Mutating a nanobody against a CopY family transcriptional regulator

The target was a CopY family transcriptional regulator from Acidobacteriota, or possibly one domain of it.

Target sequence: MPKLKTVDLTRRESQIMEILYRRRRATVEEIRSELPDAPSPSSVRKLLDIMIERGLLTREYDGPRFMYFPAAKPEEARRSALKQLVRTFFDNSPGSAIAALLDMTSAQLSAADYRRLNSLLKRAREEGDEP

Starting nanobody, numbered sequentially rather than by antibody convention: EVQLVESGGGLVQPGGSLRLSCAASGRTFIIYEMGWFRQAPGKGRELVASITWDRSLTYYPDSVEGRFTISRDNAKRMVYLQMNSLRAEDTAVYYCAAQDKDYVGGIFEYWGQGTQVTVSS

A model of the two together, with the target as the first chain:
Amino acid sequence: MPKLKTVDLTRRESQIMEILYRRRRATVEEIRSELPDAPSPSSVRKLLDIMIERGLLTREYDGPRFMYFPAAKPEEARRSALKQLVRTFFDNSPGSAIAALLDMTSAQLSAADYRRLNSLLKRAREEGDEP
Amino acid sequence: EVQLVESGGGLVQPGGSLRLSCAASGRTFIIYEMGWFRQAPGKGRELVASITWDRSLTYYPDSVEGRFTISRDNAKRMVYLQMNSLRAEDTAVYYCAAQDKDYVGGIFEYWGQGTQVTVSS
């Protein structure tokens, strides 16, 4: 089964994917305007065509021009990115990644966030301890 | 800068087939993508097929997927639209259009005059 492999993306492809996930959809002009170095429209279009052929993007005609979309749903992309982040920077340790994120953001978590996190941790421990 | 001339339109019965042709002429030009549009009376123009210069990627909306096929012969500067299983709703003026790969707006900016396709019993 072909999967999006974010580690295989070029620097330019990663920039385009970030733009599309943030915007949900974009024209060539919108993508080009957010890229550093102001690449030519033809180079952006060529790369978008390659990315569609590789299954990273889709496009639809939404007159008067094409609109581009990420092929993978945001949930799937988030899972893939988290897996790679944990693998690359946290030595495949989800606990280390979670600890680092909490250190960065704990002041931003609401009481509801803490209740939700506690519930998820309790559930994960129960499922992992079951025979 | 590029001139487009369509041909091959006409009257056809439902279920029939037609092949449209588009001849491109003018100064040598890198044409990134060619398309066929149609416009029925009282409606806006609808893209029904497109194909990149190197033929690597085609596009069809759901309304014609599986019935219409775009192709191109770059040596002859020709673009074709094979239309099969035609229906009354396919009745329209069909236009050949070209999108310049260097135009920042990303629109089809060169158009032919159109050829009438009428599907009637």
């Amino acid at each position: 089964m072909p999967k999006l492999k974010t580690v295989d993306l070029t620097r330019r492809e990663s920039q385009i994917m970030e733009i599309l996930y943030r915007r949900r959809r974009a024209t060539v002009e919108e993508i080009r305007s957010e890229l550093p170095d102001a690449p030519s429209p033809s180079s952006v279009r060529k790369l978008l065509d390659i990315m569609i052929e590789r299954g990273l993007l889709t496009r639809e005609y939404d007159g008067p021009r094409f609109m581009y979309f990420p092929a993978a749903k945001p949930e799937e992309a988030r899972r893939s990115a988290l897996k790679q982040l944990v693998r690359t920077f946290f030595d495949n340790s989800p606990g280390s990644a979670i600890a680092a994120l909490l250190d960065m953001t704990s002041a931003q978590l609401s009481a509801a966030d803490y209740r939700r996190l506690n519930s998820l941790l309790k559930r994960a421990r129960e499922e992992g301890d079951e025979p | 800068e590029v001139q487009l001339v369509e041909s091959g339109g006409g009257l056809v019965q439902p279920g029939g087939s037609l092949r449209l042709s588009c001849a491109a002429s003018g100064r040598t030009f890198i044409i990134y993508e060619m398309g066929w549009f149609r416009q029925a009376p009282g409606k806006g123009r609808e893209l029904v097929a497109s194909i990149t210069w190197d033929r690597s990627l085609t596009y069809y909306p759901d309304s014609v997927e599986g019935r219409f096929t775009i192709s191109r012969d770059n040596a002859k500067r020709m673009v074709y639209l094979q239309m099969n299983s035609l229906r009354a709703e396919d009745t329209a003026v069909y236009y050949c259009a070209a999108q310049d790969k260097d135009y920042v707006g990303g629109i089809f900016e060169y158009w032919g005059q159109g050829t009438q396709v009428t599907v009637s019993s």

All structures and binding effects described here were inferred by computation, and none was observed experimentally.

Step 1. The mutant combining tyrosine 32 to histidine in CDR1 with aspartate 100 to glutamate in CDR3 was predicted to bind much less avidly than the template, meaning the best design so far, here the starting nanobody. Tyr32 had lain against the target's Arg45 and hydrogen-bonded to its Asp49, while Asp100 only grazed Arg45. The mutant could not be placed reliably on the target, so neither mutation could be singled out, and the template was kept.

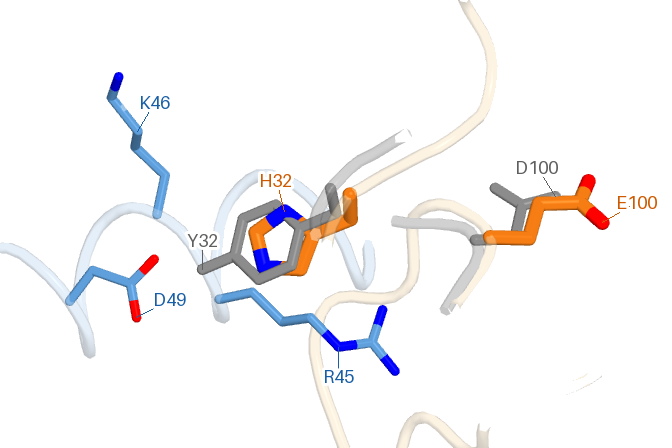
Tyrosine 32 to histidine and aspartate 100 to glutamate, overlaid on the template's pose, with old side chains gray, new ones orange and the target's Arg45, Lys46 and Asp49 blue. The close-ups each come from a single predicted structure, whose polar contacts are dashed; only those that persist from model to model count as bonds in the text.

Step 2. Binding was evaluated for lysine 101 to alanine in CDR3, which was predicted to hurt it severely. Lys101 had rested on the target's Ser42 and hydrogen-bonded through its backbone to Arg45. Alanine retains that backbone, so the old contacts did not readily explain the size of the loss in this template. No dependable model of the complex emerged, and the lysine stayed.

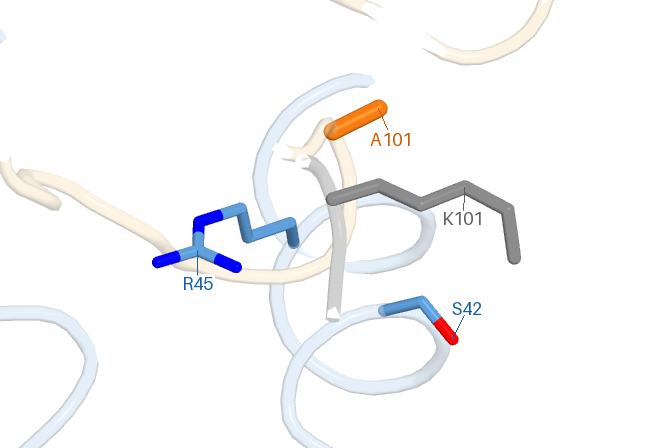
Lysine 101 to alanine, overlaid on the template's pose near the target's Ser42 and Arg45.

Step 3. Next came lysine 101 to glutamine, and the result was modelled as a far looser binder than the template. Glutamine offers much of lysine's length without its charge, but the binding position was again uncertain. A long polar side chain was apparently not enough to stand in for lysine beside the target's Ser42 in this background, and the mutation was dropped.

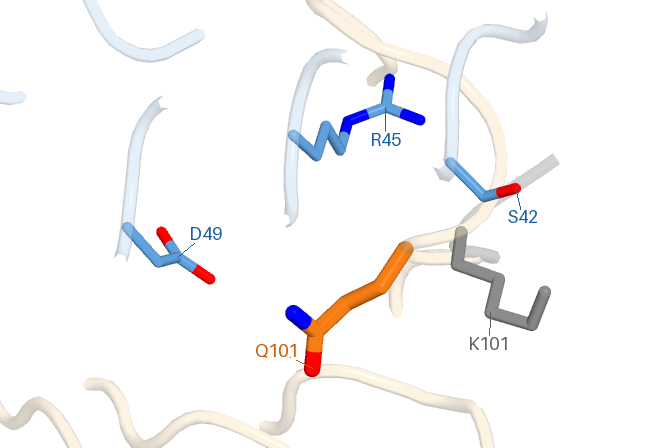
Lysine 101 to glutamine, overlaid on the template's pose near the target's Ser42, Arg45 and Asp49.

Step 4. The mutant carrying tyrosine 32 to glutamine, aspartate 102 to tryptophan and phenylalanine 108 to tryptophan was expected to bind far less avidly than the template. In CDR3, Asp102 had hydrogen-bonded to the target's Ser42, and Phe108 had sat against its aromatic strand residues Tyr61 and Phe66. The tryptophans may have been too bulky, or the loss of the Tyr32 ring beside the target's Arg45 may have mattered. Without a trustworthy pose these possibilities could not be separated, and nothing was kept.

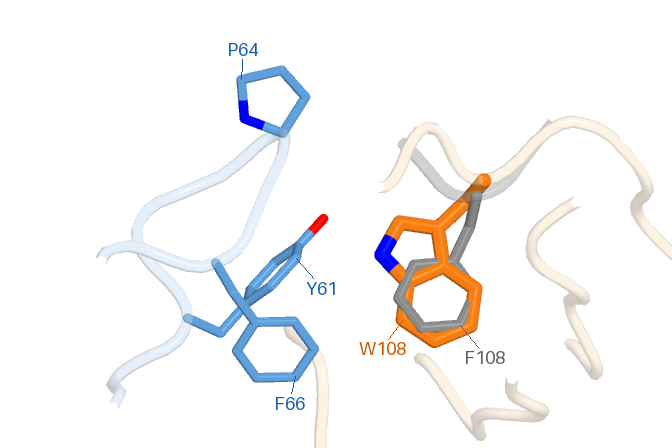
Phenylalanine 108 to tryptophan, overlaid on the template's pose near the target's Tyr61, Pro64 and Phe66.

Step 5. Binding was evaluated for tyrosine 103 to valine with isoleucine 107 to phenylalanine, both in CDR3, which were predicted to hurt it. Tyr103 had engaged the target's Arg45 through its backbone, and Ile107 had nestled against Pro64 and Arg65. A β-branched valine might have strained the loop, or a rigid ring might have fitted poorly against the target's proline. The complex was too uncertain to tell, and the template stood.

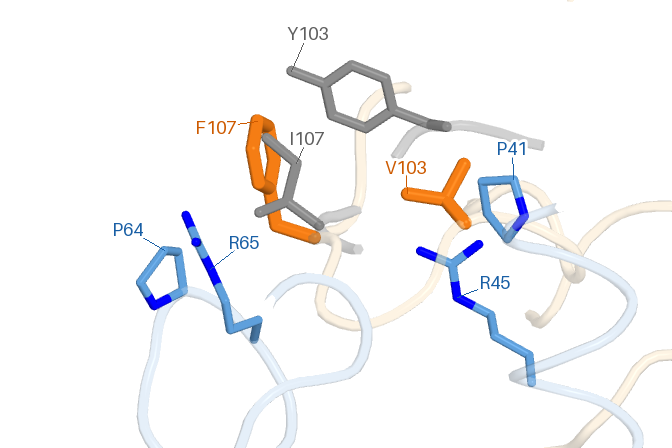
Isoleucine 107 to phenylalanine and tyrosine 103 to valine, overlaid on the template's pose near the target's Pro41, Arg45, Pro64 and Arg65.

Step 6. Threonine 52 to arginine in CDR2 was combined with aspartate 102 to threonine and phenylalanine 108 to threonine, giving a much looser predicted binder. Thr52 had only brushed the target's Asp49. An arginine could in principle pair with that acid, but the target's positively charged Arg45 and Lys46 lie close by. The other mutations removed the carboxylate facing the target's Ser42 and the ring lying on its Tyr61 and Phe66. No reliable pose was found, and all three were discarded.

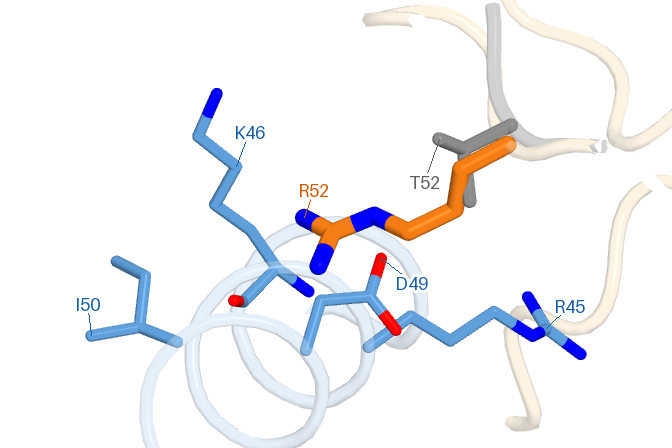
Threonine 52 to arginine, overlaid on the template's pose near the target's Arg45, Lys46, Asp49 and Ile50.

Step 7. The mutant with lysine 101 to histidine and isoleucine 107 to threonine was predicted to bind much less avidly than the template. Replacing Lys101 alone had already been costly in this background, so the result said little about putting a smaller, polar threonine against the target's Pro64 and Arg65. The mutant had no convincing placement and was set aside.

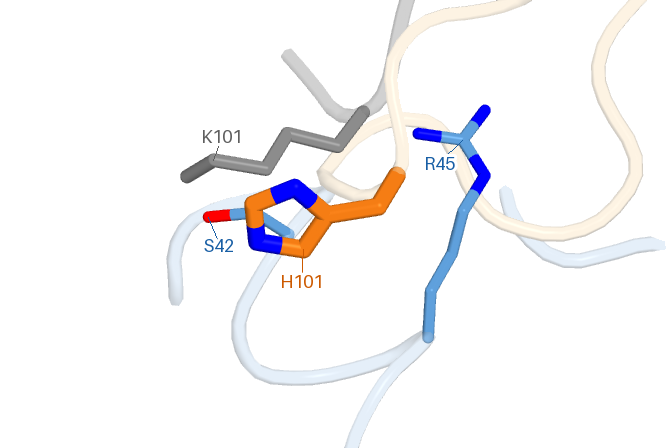
Lysine 101 to histidine, overlaid on the template's pose near the target's Ser42 and Arg45.

Step 8. Binding was evaluated for glutamate 33 to aspartate in CDR1 with aspartate 102 to glycine, which were computed to hurt it badly. Glu33 had formed a salt bridge with the target's Arg59, which a shorter acid might struggle to reach. Glycine removed the side chain that bonded to the target's Ser42 and may have made CDR3 more flexible. The pose was unresolved, either mutation could have been responsible, and neither was kept.

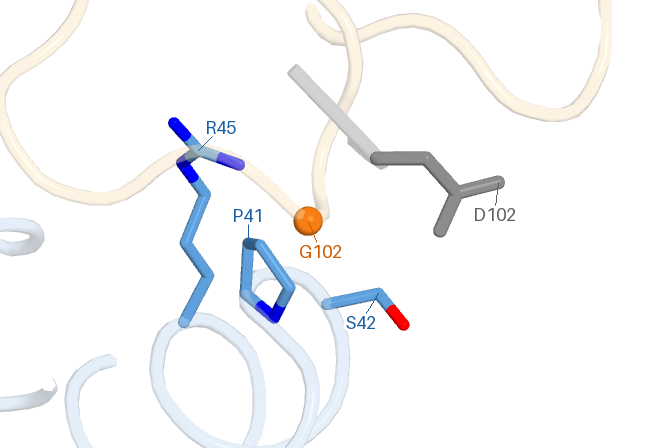
Aspartate 102 to glycine, overlaid on the template's pose near the target's Pro41, Ser42 and Arg45.

Step 9. Aspartate 102 to glutamate was tried alone, and the result was modelled as a far tighter binder than the template. Glu102 kept the hydrogen bond to the target's Ser42, and the nanobody's Tyr32 now also packed against the target's Asp49. These modest changes did not fully explain so large a gain. Ser42 lies near the start of a helix, often a favorable place for a carboxylate, and the extra methylene may have let the acid reach it with less strain. This mutant became the template.

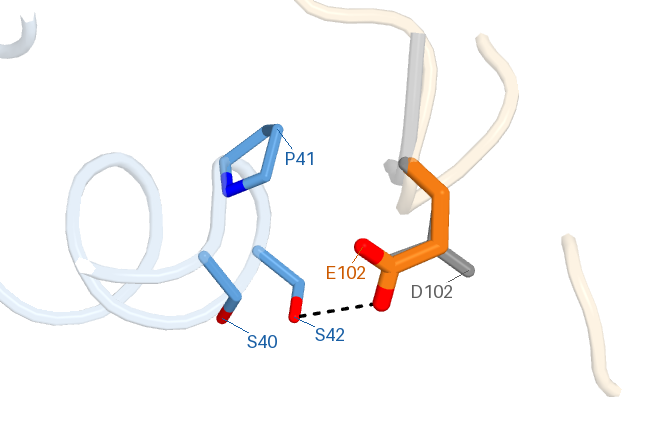
Aspartate 102 to glutamate, beside the target's Ser40, Pro41 and Ser42.

Step 10. The mutant combining tyrosine 32 to histidine, tyrosine 103 to serine and valine 104 to arginine was expected to bind more avidly than the template. His32 still lay on the target's Arg45 and hydrogen-bonded to Asp49, though it gave up the tyrosine's packing on Asp49 and its bonds to the backbone of Arg45 and Lys46. Ser103 preserved the backbone bond to Arg45, so that contact needed no ring. Val104 had touched the target's Glu29, Arg32 and Pro41, whereas Arg104 lay along Glu29 and formed a salt bridge with it, at the price of approaching the like-charged Arg32. Elsewhere, the nanobody's Asp100 lost a backbone bond to Arg45, and its Ile107 lost contact with Arg65. The new charge pair was a plausible source of the gain, but it was not isolated. All three mutations were carried forward, including the histidine first seen in step 1.

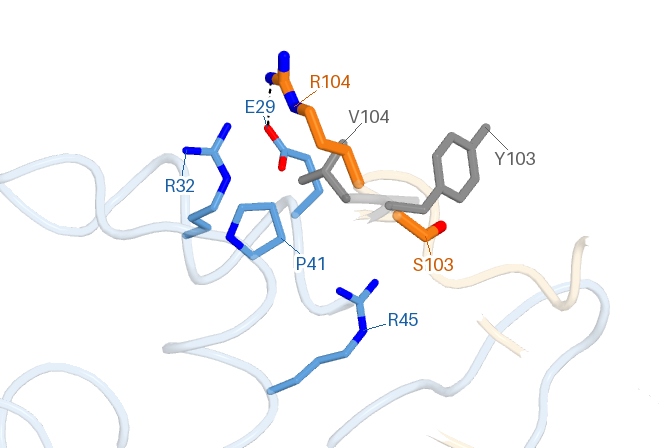
Valine 104 to arginine and tyrosine 103 to serine, beside the target's Glu29, Arg32, Pro41 and Arg45.

Step 11. Binding was evaluated for serine 56 to glycine in CDR2 with glycine 105 to aspartate in CDR3, which were predicted to help it. Position 56 had no stable contact with the target before or after, and Asp105 made the same backbone hydrogen bond to the target's Arg65 as the glycine had. The framework residue Leu47 lost its contact with the target's Phe66. The contacts therefore did not explain the gain, although glycine may have eased the CDR2 turn, or the added acid may have suited the positive charge of Arg65. Both mutations entered the template.

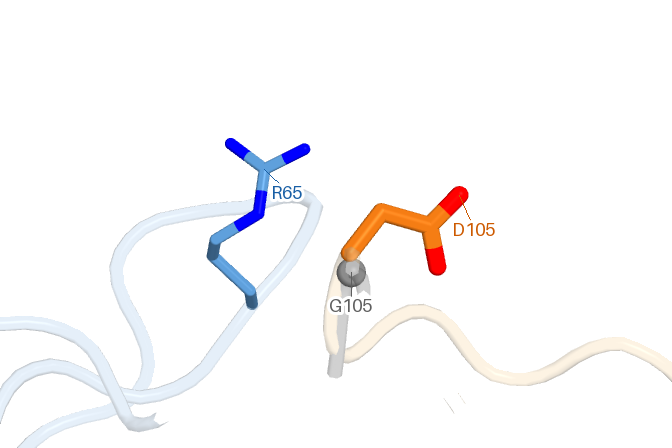
Glycine 105 to aspartate, beside the target's Arg65.

Step 12. Three CDR2 mutations came together, aspartate 54 to glutamate, arginine 55 to tyrosine and leucine 57 to valine, and gave a looser predicted binder than the template. Asp54 no longer had a steady partner in this template, whereas Glu54 formed a salt bridge with the target's Lys46. Val57 kept the leucine's contacts with the target's Asp49 and Ile52. Arg55, however, had lain across the target's Ile50 and Glu53 and paired with the Glu53 carboxylate, while Tyr55 merely rested on Lys46 and Ile50. Some contacts were gained elsewhere, but Lys101 and Glu102 lost their hydrogen bonds to the target's Ser42, and Arg104 its packing on Glu29. Losing the Glu53 pairing and loosening the hold of CDR3 may have outweighed the new bridge. The template was retained.

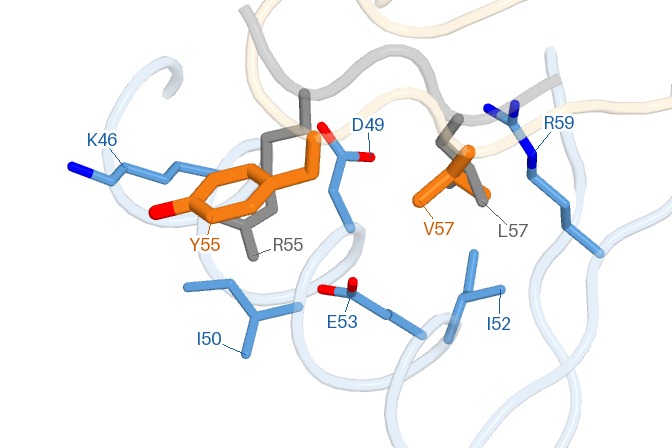
Arginine 55 to tyrosine and leucine 57 to valine, beside the target's Lys46, Asp49, Ile50, Ile52, Glu53 and Arg59.

Step 13. The mutant with arginine 55 to asparagine, leucine 57 to phenylalanine and aspartate 105 to glutamate was predicted to bind far less avidly than the template. The short, neutral Asn55 only skimmed the target's Asp49 and Glu53, giving up both the salt bridge and the packing on Ile50. Phe57 touched the target's Ile52 but no longer Asp49. Glu105 added a salt bridge with the target's Arg65, yet His32 lost its bond to Asp49, Tyr59 its contact with the target's Arg59, and Lys101 its backbone bond to Ser42. As in step 12, a new charge pair did not rescue a design lacking Arg55, and the mutations were dropped.

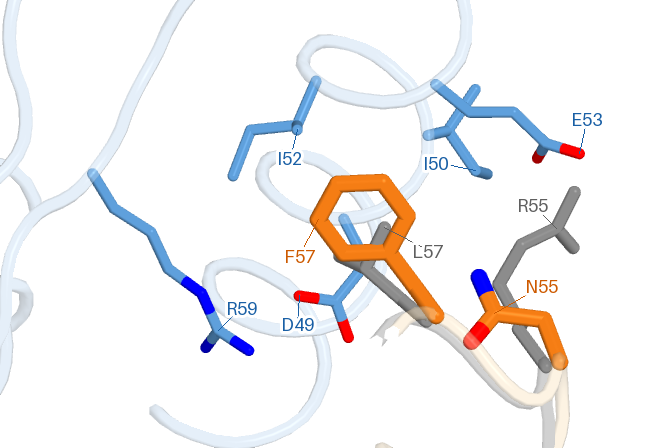
Leucine 57 to phenylalanine and arginine 55 to asparagine, beside the target's Asp49, Ile50, Ile52, Glu53 and Arg59.

Step 14. Binding was evaluated for leucine 57 to valine with lysine 101 to alanine, which were predicted neither to help nor to hurt it appreciably. Val57 held on to the target's Asp49 and Ile52 and also touched Glu53. Ala101 packed on the target's Ser42 and kept the backbone bonds to Ser42 and Arg45. The nanobody's Thr52 now lay against Asp49 and hydrogen-bonded to it, while His32 lost that bond. The contrast with step 2 suggested that the need for lysine depended on the surrounding sequence, perhaps because the remodelled CDR3 was better anchored. The template did not change.

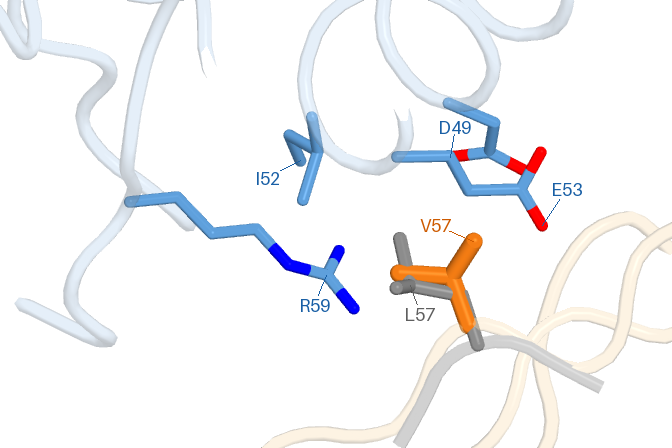
Leucine 57 to valine, beside the target's Asp49, Ile52, Glu53 and Arg59.

Step 15. Aspartate 54 to glutamate was tried with leucine 57 to valine and lysine 101 to alanine, and the result was modelled as about as tight a binder as the template. The contacts matched those of step 14, except that Glu54 just reached the target's Lys46, without forming a salt bridge. The longer acid thus seemed to make little difference. Since Glu54 and Val57 were tolerated here, suspicion for the loss in step 12 fell mainly on the replacement of Arg55. The template was kept.

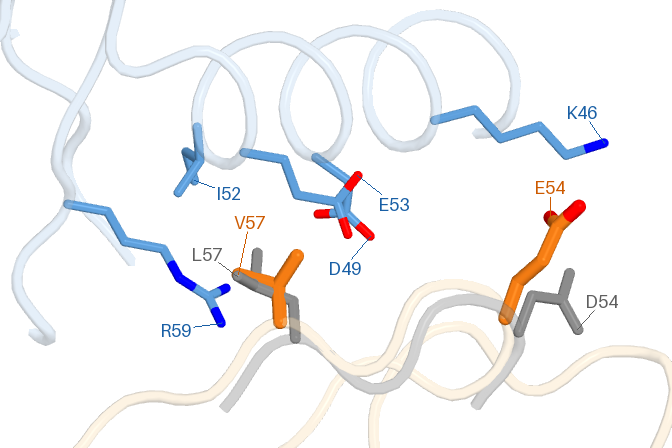
Leucine 57 to valine and aspartate 54 to glutamate, beside the target's Lys46, Asp49, Ile52, Glu53 and Arg59.

Step 16. The mutant combining histidine 32 to tryptophan, glutamate 33 to tryptophan and glutamate 102 to leucine was expected to bind much less avidly than the template. These positions had supplied the hydrogen bond to the target's Asp49, the salt bridge to its Arg59 and the hydrogen bond to its Ser42, respectively. Largely hydrophobic replacements probably suited these polar partners poorly, and adjacent tryptophans may have crowded the interface. No credible pose was obtained, and none of the mutations was adopted.

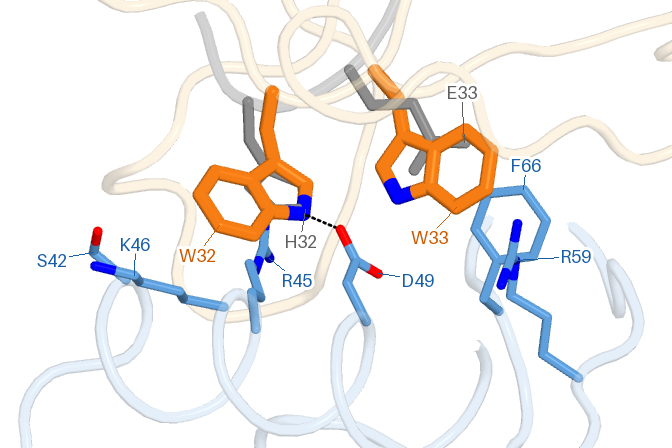
Histidine 32 to tryptophan and glutamate 33 to tryptophan, overlaid on the template's pose near the target's Ser42, Arg45, Lys46, Asp49, Arg59 and Phe66.

The best design overall was the template from step 11, which differed from the start by His32, Gly56, Glu102, Ser103, Arg104 and Asp105. Its interface was modelled with confidence, and it was predicted to bind far more tightly than the starting nanobody.

Final sequence: EVQLVESGGGLVQPGGSLRLSCAASGRTFIIHEMGWFRQAPGKGRELVASITWDRGLTYYPDSVEGRFTISRDNAKRMVYLQMNSLRAEDTAVYYCAAQDKESRDGIFEYWGQGTQVTVSS

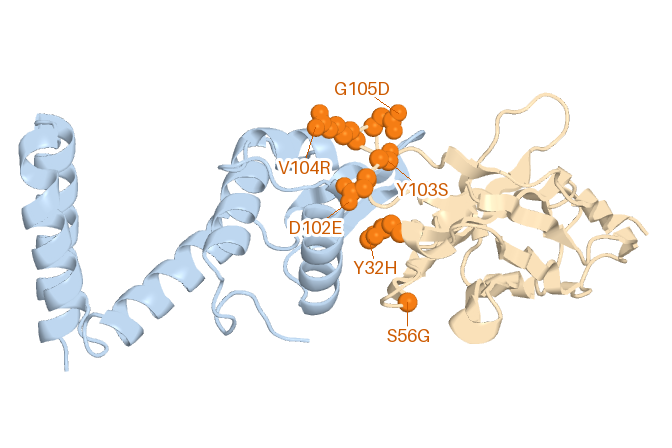
The whole final complex, with the target pale blue, the nanobody pale orange and the side chains that differ from the start shown as orange spheres.

Against the target's helices, the predictions favored polar side chains of the right reach. The clearest case was glutamate at nanobody position 102, facing the target's Ser42. They also favored arginine at 55 across the target's Ile50 and Glu53, a hydrogen-bonding ring such as histidine or tyrosine at 32 against Arg45 and Asp49, and leucine or valine at 57 against Ile52. Arginine at 104 belonged to a favorable combination, although in the final model it packed on the target's Glu29 without the salt bridge. Positions 101, 103 and 105 hydrogen-bonded through their backbones to the target's Ser42, Arg45 and Arg65, so loop shape probably mattered there, and tolerance at 101 depended on the background.

Against the target's strands, the best design kept Glu33 paired with Arg59 and Ile107 on the adjoining loop residue Pro64. The nanobody's Phe37, Leu47, Tyr59 and Phe108 formed a hydrophobic and aromatic surface over the target's Tyr61, with the last two also covering Phe66. The predictions disfavored designs that removed the acid at 102, replaced Arg55, altered Glu33, Ile107 or Phe108, or put tryptophan on polar sites, though each of these came with other mutations. An added salt bridge was no assurance of tighter predicted binding when established contacts were lost along the way.